Scientist: What is the target?

Colleague: It is an NlpC/P60 domain-containing protein from Hyphomicrobiales, possibly just one domain of it. The site is a largely hydrophobic patch of strands and nearby loops. The structures here are modeled, so every binding effect is a prediction too.

Scientist: The binder is a nanobody, and both chains are numbered sequentially.

The target reads: MMIEVSPAEASPGALVLFRMKPRAIAKHVGILTEPGAFLHAYERLGVIEEPLTQSWRRRIAFAFLFPQR

The starting design reads: QVQLQESGGGLVQAGGSLRLSCAGSGRTSGLDLMAWFRQAPGKEREFVSSIDLKTGSPVYRDSVKGRFTIARDNAANAVYLQMNSLKPEDTAVYYCAAIDLREAAMYWGQGTQVTVSS

Here is the predicted structure of the unmutated complex.
Amino acid sequence: MMIEVSPAEASPGALVLFRMKPRAIAKHVGILTEPGAFLHAYERLGVIEEPLTQSWRRRIAFAFLFPQR
Amino acid sequence: QVQLQESGGGLVQAGGSLRLSCAGSGRTSGLDLMAWFRQAPGKEREFVSSIDLKTGSPVYRDSVKGRFTIARDNAANAVYLQMNSLKPEDTAVYYCAAIDLREAAMYWGQGTQVTVSS
């Protein structure tokens, strides 16, 4: 039961789609863990957590939240 | 398409231990990771731990490192969260999530209550 929100409204537990190049389809997936961190698949290394730098934040094209209870 | 069922929650005194389980069913072959989140009353949902289903590599929220251990059983399509040295601040409903990163799909269980009394 996901609700699409603006990238600015993404919070922990949100699924985000990054656009890695200006004209690319936004298909790189991340999961926010903390206000400044996210999980994603890093090429051949598997799933890792990285800081959600401003560079990464600018690449967020879509975000989805799961309703809190 | 993927169903998750948590179990193992309950009431425990501070300093005690619990083990949560999350069993997955359905089309589980495409999943990349499973994770635990928790939500206390009146608070935002927060990440607890995750495990890469292919490599077994875990991630932990800083506040649980050294106390909680996540483990996978890929044959059973399940993950476990061993919670030791529990504190009242760990009281929350714990939710299991499973993620297919390639399809941008995320599945959630219904949650299991953990209550840590002082």

How do they meet?

Colleague: The binder's L33 and D52 lie against target V47, with D52 also hydrogen-bonding to its backbone. Binder F47 and V59 cover target L39, while CDR3 residues I99, L101 and M106 reach target V29, I31, A41 and F66. Each trial modifies the working design, the best so far.

Scientist: The first trial is S to Y at position 50, in CDR2. Does the binder hold on any differently?

Colleague: Yes, it is predicted to lose hold. S50 only grazes target L39, and with tyrosine there is no reliable pose. The ring may need more room than it has.

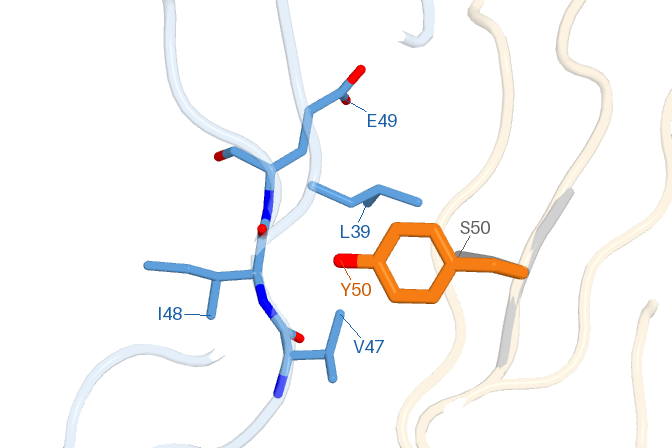
S to Y at position 50, overlaid on the earlier pose near target L39, V47, I48 and E49, with the old side chain gray, the new one orange and target residues blue. Throughout, dashed lines are the polar contacts of just the one model drawn; the text counts only contacts that most of the models share.

Scientist: Is binding diminished by L to M at position 101, in CDR3?

Colleague: No, it is predicted to be enhanced. Methionine keeps leucine's contacts with target V29 and A41 and adds H40 and V47, perhaps because an unbranched chain follows the surface better. Framework R45 also gains a hydrogen bond to the backbone of target F66. M101 joins the working design.

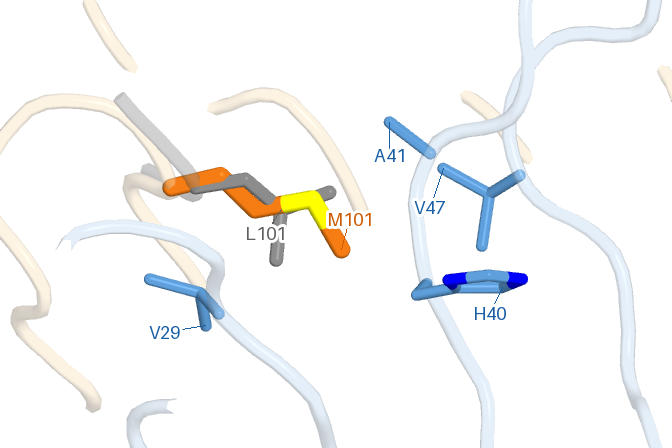
L to M at position 101, with target V29, H40, A41 and V47.

Scientist: Can you tell me whether S to E at position 50 damages the interface?

Colleague: Yes, predicted binding suffers badly. Serine's light touch on target L39 gives way to an uncertain docking. A carboxylate is probably costly to bury beside that leucine.

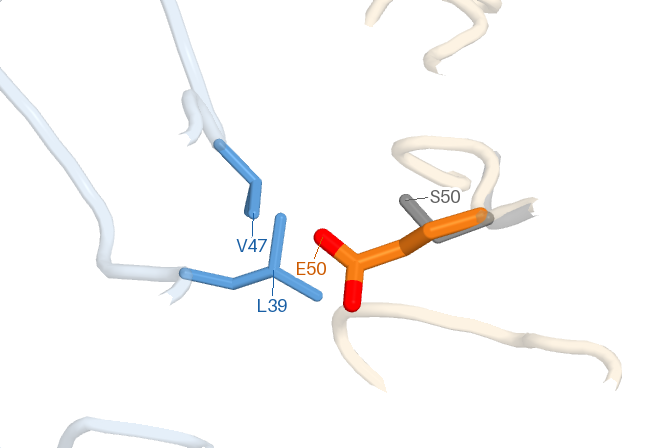
S to E at position 50, overlaid on the earlier pose near target L39 and V47.

Scientist: Assume L to Y at position 33, in CDR1, and A to V at position 104, in CDR3. Does binding drop?

Colleague: Yes, it is predicted to drop sharply. L33 rests on target V47, and A104 skims target M2, L15, L17 and V29. The variant has no dependable pose. Both side chains grow, so crowding is plausible, but either could be responsible.

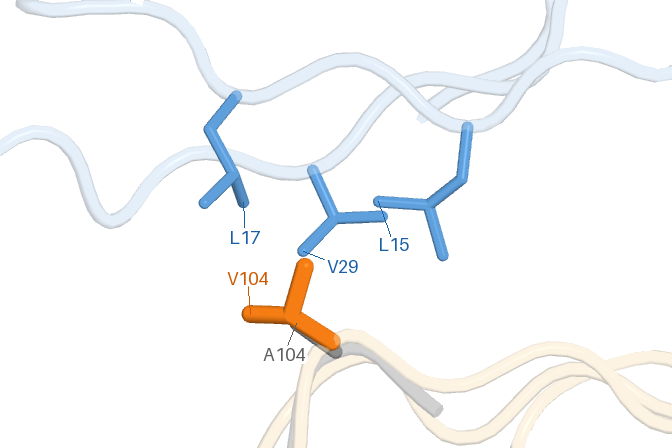
A to V at position 104, overlaid on the earlier pose near target L15, L17 and V29.

Scientist: If we swap S to G at position 50, does the hold change?

Colleague: Yes, the modeled hold is far weaker, with no settled pose. Losing a faint contact with target L39 hardly explains that. Glycine may loosen the binder's own strand.

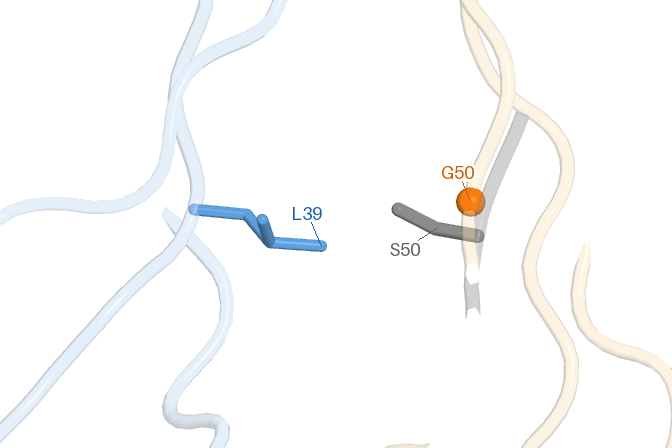
S to G at position 50, with target L39.

Scientist: Does M to D at position 106 diminish binding?

Colleague: Yes, in the prediction it does. In the working design, M106 lies against target L15, I31 and F66. Aspartate keeps L15 and picks up M2 but leaves I31 and F66, although binder F37 now reaches I31. A short, charged group seems a poor match for this greasy patch.

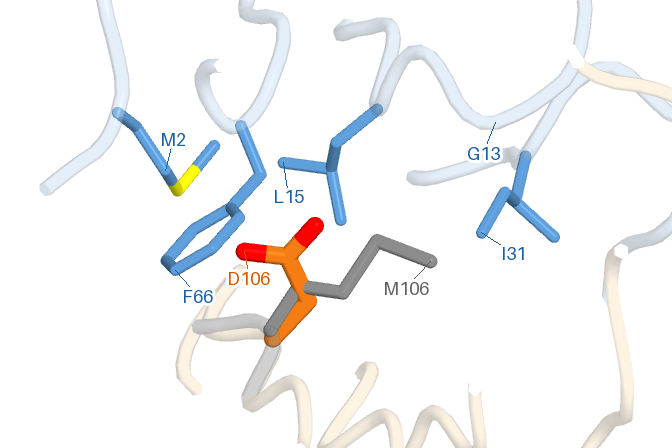
M to D at position 106, with target M2, G13, L15, I31 and F66.

Scientist: Would A to F at position 105, together with M to I at position 106, damage the interface?

Colleague: Yes, binding is expected to suffer greatly. A105 brushes target L15 beside the M106 patch, and the mutated binder cannot be placed with confidence. Added bulk or branching could spoil the fit, but this trial cannot separate them.

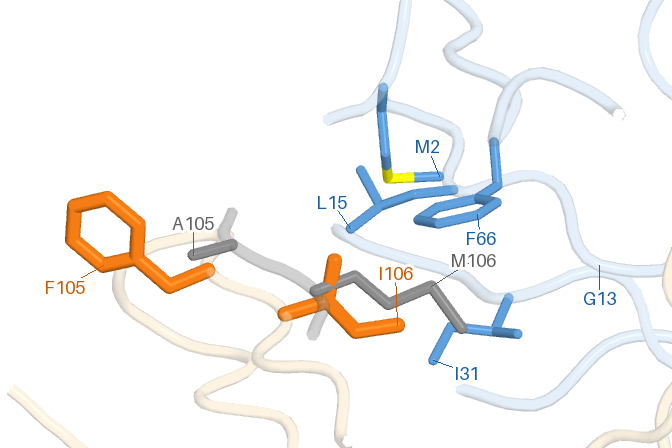
A to F at position 105 and M to I at position 106, with target M2, G13, L15, I31 and F66.

Scientist: Suppose we introduce L to K at position 33. Is binding predicted to fall?

Colleague: Yes, steeply. Leucine offers target V47 a nonpolar partner, whereas lysine yields no trustworthy pose. Its length and charge are probably unwelcome there.

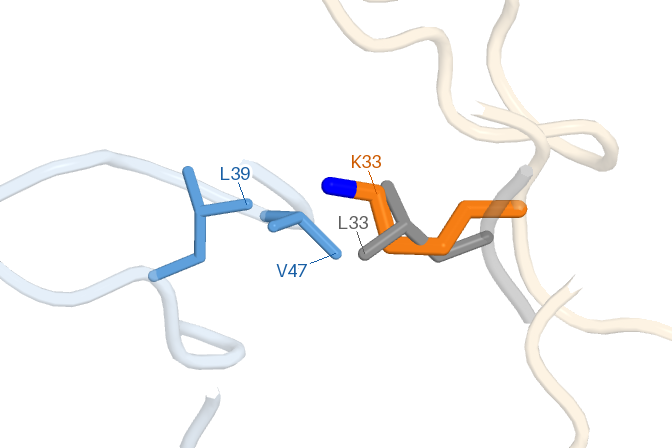
L to K at position 33, with target L39 and V47.

Scientist: With D to Y at position 52, in CDR2, does the binder hold on differently?

Colleague: Yes, it loses hold in the model, and its placement becomes uncertain. D52 both touches target V47 and hydrogen-bonds to its backbone, a short-range arrangement that a long aromatic side chain is unlikely to reproduce.

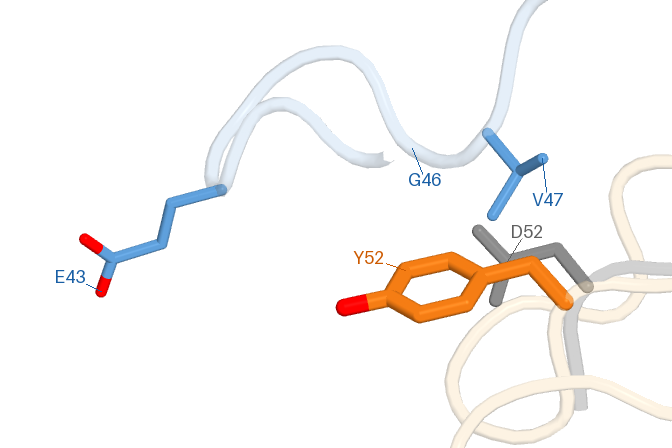
D to Y at position 52, with target E43, G46 and V47.

Scientist: Is binding diminished by G to S at position 30, in CDR1, plus R to G at position 102, in CDR3?

Colleague: No, computed binding is enhanced. Neither position steadily touches the target before or after, so contacts do not explain it, and neither mutation can take the credit alone. Both are carried forward.

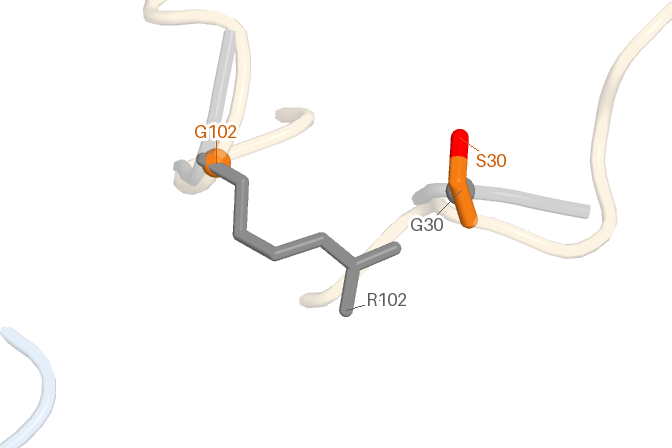
G to S at position 30 and R to G at position 102, with no target residue close enough to draw.

Scientist: Can you say whether L to A at position 33 harms the interface?

Colleague: It is predicted to benefit binding. Alanine still meets target V47, as leucine does, though binder M101 loses its contact with target A41. Given the lysine result, I infer that this spot prefers something small and nonpolar. A33 enters the working design.

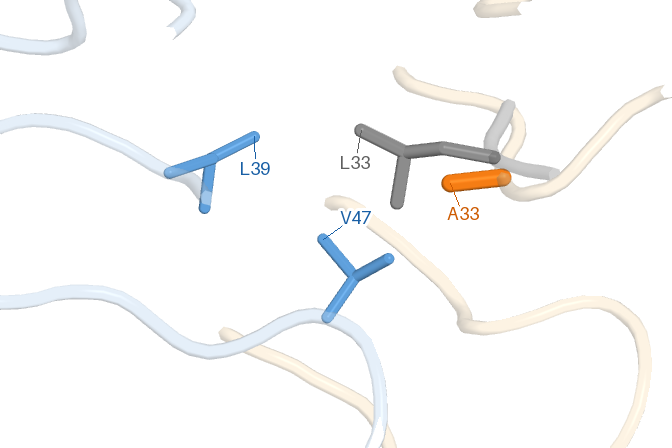
L to A at position 33, with target L39 and V47.

Scientist: Assume I to L at position 99 and M to Y at position 106. Does binding drop?

Colleague: Yes, a large drop is predicted. I99 and M106 both press on target I31, and with the replacements no convincing pose emerges. Hydrophobic character alone apparently is not enough, though we cannot tell which change of shape matters.

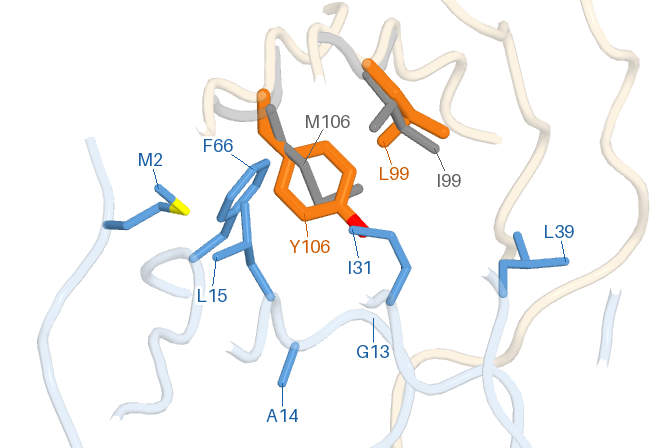
I to L at position 99 and M to Y at position 106, with target residues including L15, I31, L39 and F66.

Scientist: If we swap S to Y at position 50 and A to K at position 105, is the hold any different?

Colleague: Yes, it is predicted to be much weaker. Small residues that skim target L39 and L15 become large ones, and the docking is unresolved. Y50 is already unfavorable alone in an earlier design, so the share due to lysine is unclear.

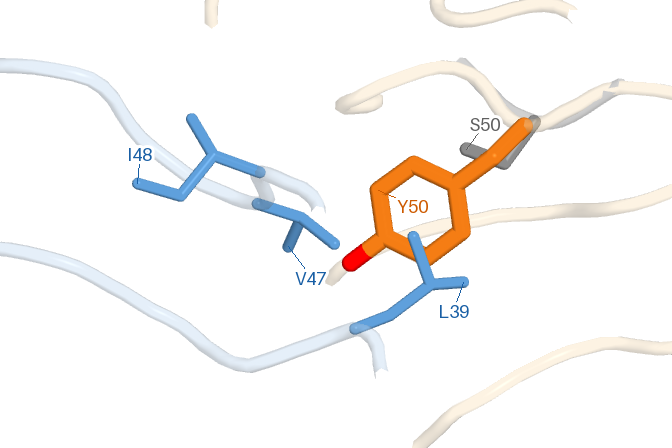
S to Y at position 50, overlaid on the earlier pose near target L39, V47 and I48.

Scientist: Do D to S at position 52 and I to Q at position 99 diminish binding?

Colleague: Yes, modeled binding is greatly diminished, with no firm pose. Serine may miss the bond D52 makes to the target's V47 backbone, and glutamine puts a polar group where I99 meets target I31. Either could account for it.

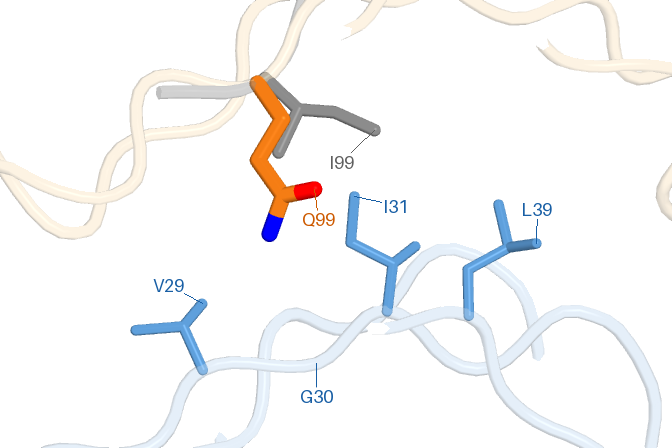
I to Q at position 99, with target V29, G30, I31 and L39.

Scientist: Would M to I at position 106 damage the interface by itself?

Colleague: Yes, predicted binding suffers. Isoleucine keeps target I31 and F66 but loses L15, and binder R45 loses its hydrogen bond to the F66 backbone. Together with the aspartate result, this suggests that methionine's reach matters.

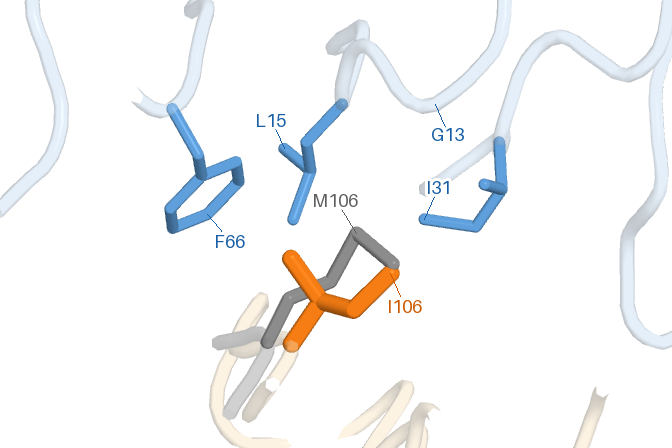
M to I at position 106, with target G13, L15, I31 and F66.

Scientist: Assume S to A at position 50. Is binding predicted to drop?

Colleague: Yes, it is. Alanine grazes target L39 just as serine does, but binder M101 loses target V47. Every replacement tried here fares worse, so serine's small size and hydroxyl may both help, though its contacts do not show how.

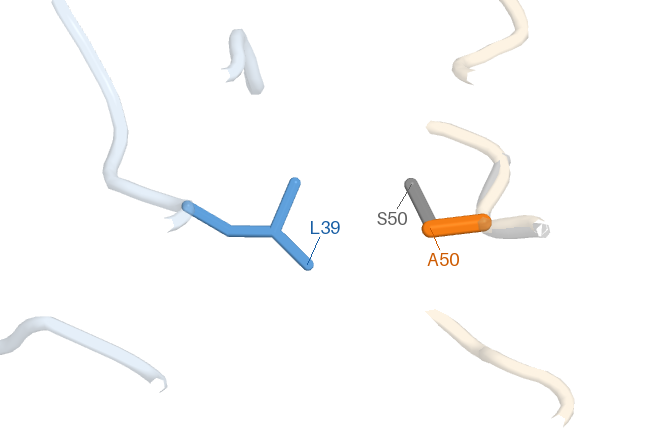
S to A at position 50, with target L39.

Scientist: Which design comes out best overall?

Colleague: The one carrying S30, A33, M101 and G102. It is predicted to bind far better than the start, with a confidently modeled interface.

Its sequence is: QVQLQESGGGLVQAGGSLRLSCAGSGRTSSLDAMAWFRQAPGKEREFVSSIDLKTGSPVYRDSVKGRFTIARDNAANAVYLQMNSLKPEDTAVYYCAAIDMGEAAMYWGQGTQVTVSS

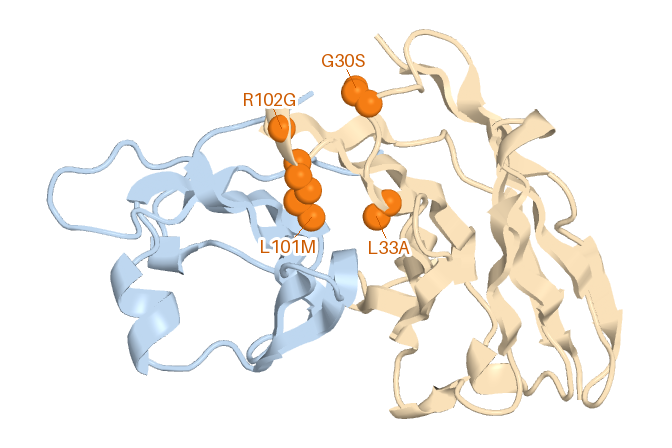
The final complex, with the target pale blue, the binder pale orange and side chains that differ from the start as orange spheres.

Scientist: So what does this target want from a binder?

Colleague: The predictions favor nonpolar side chains of the right shape. In CDR3, that means I99 on target I31, flexible M101 across target V29, H40 and V47, and M106 spanning target L15, I31 and F66. Beside target V47, they favor a small A33 and the backbone hydrogen bond from D52. Serine is preferred at binder position 50, and S30 with G102 helps as a pair.

The framework contributes too: binder F47 and V59 cover target L39, F37 and W108 meet target G13, and R45 bonds to the target's F66 backbone.

The predictions argue against charge at binder positions 33, 50 and 106, tyrosine at 50 or 52, and shortening the side chain at 106. Enlarging A104 or A105 also looks risky, although those mutations appear only in combination with others.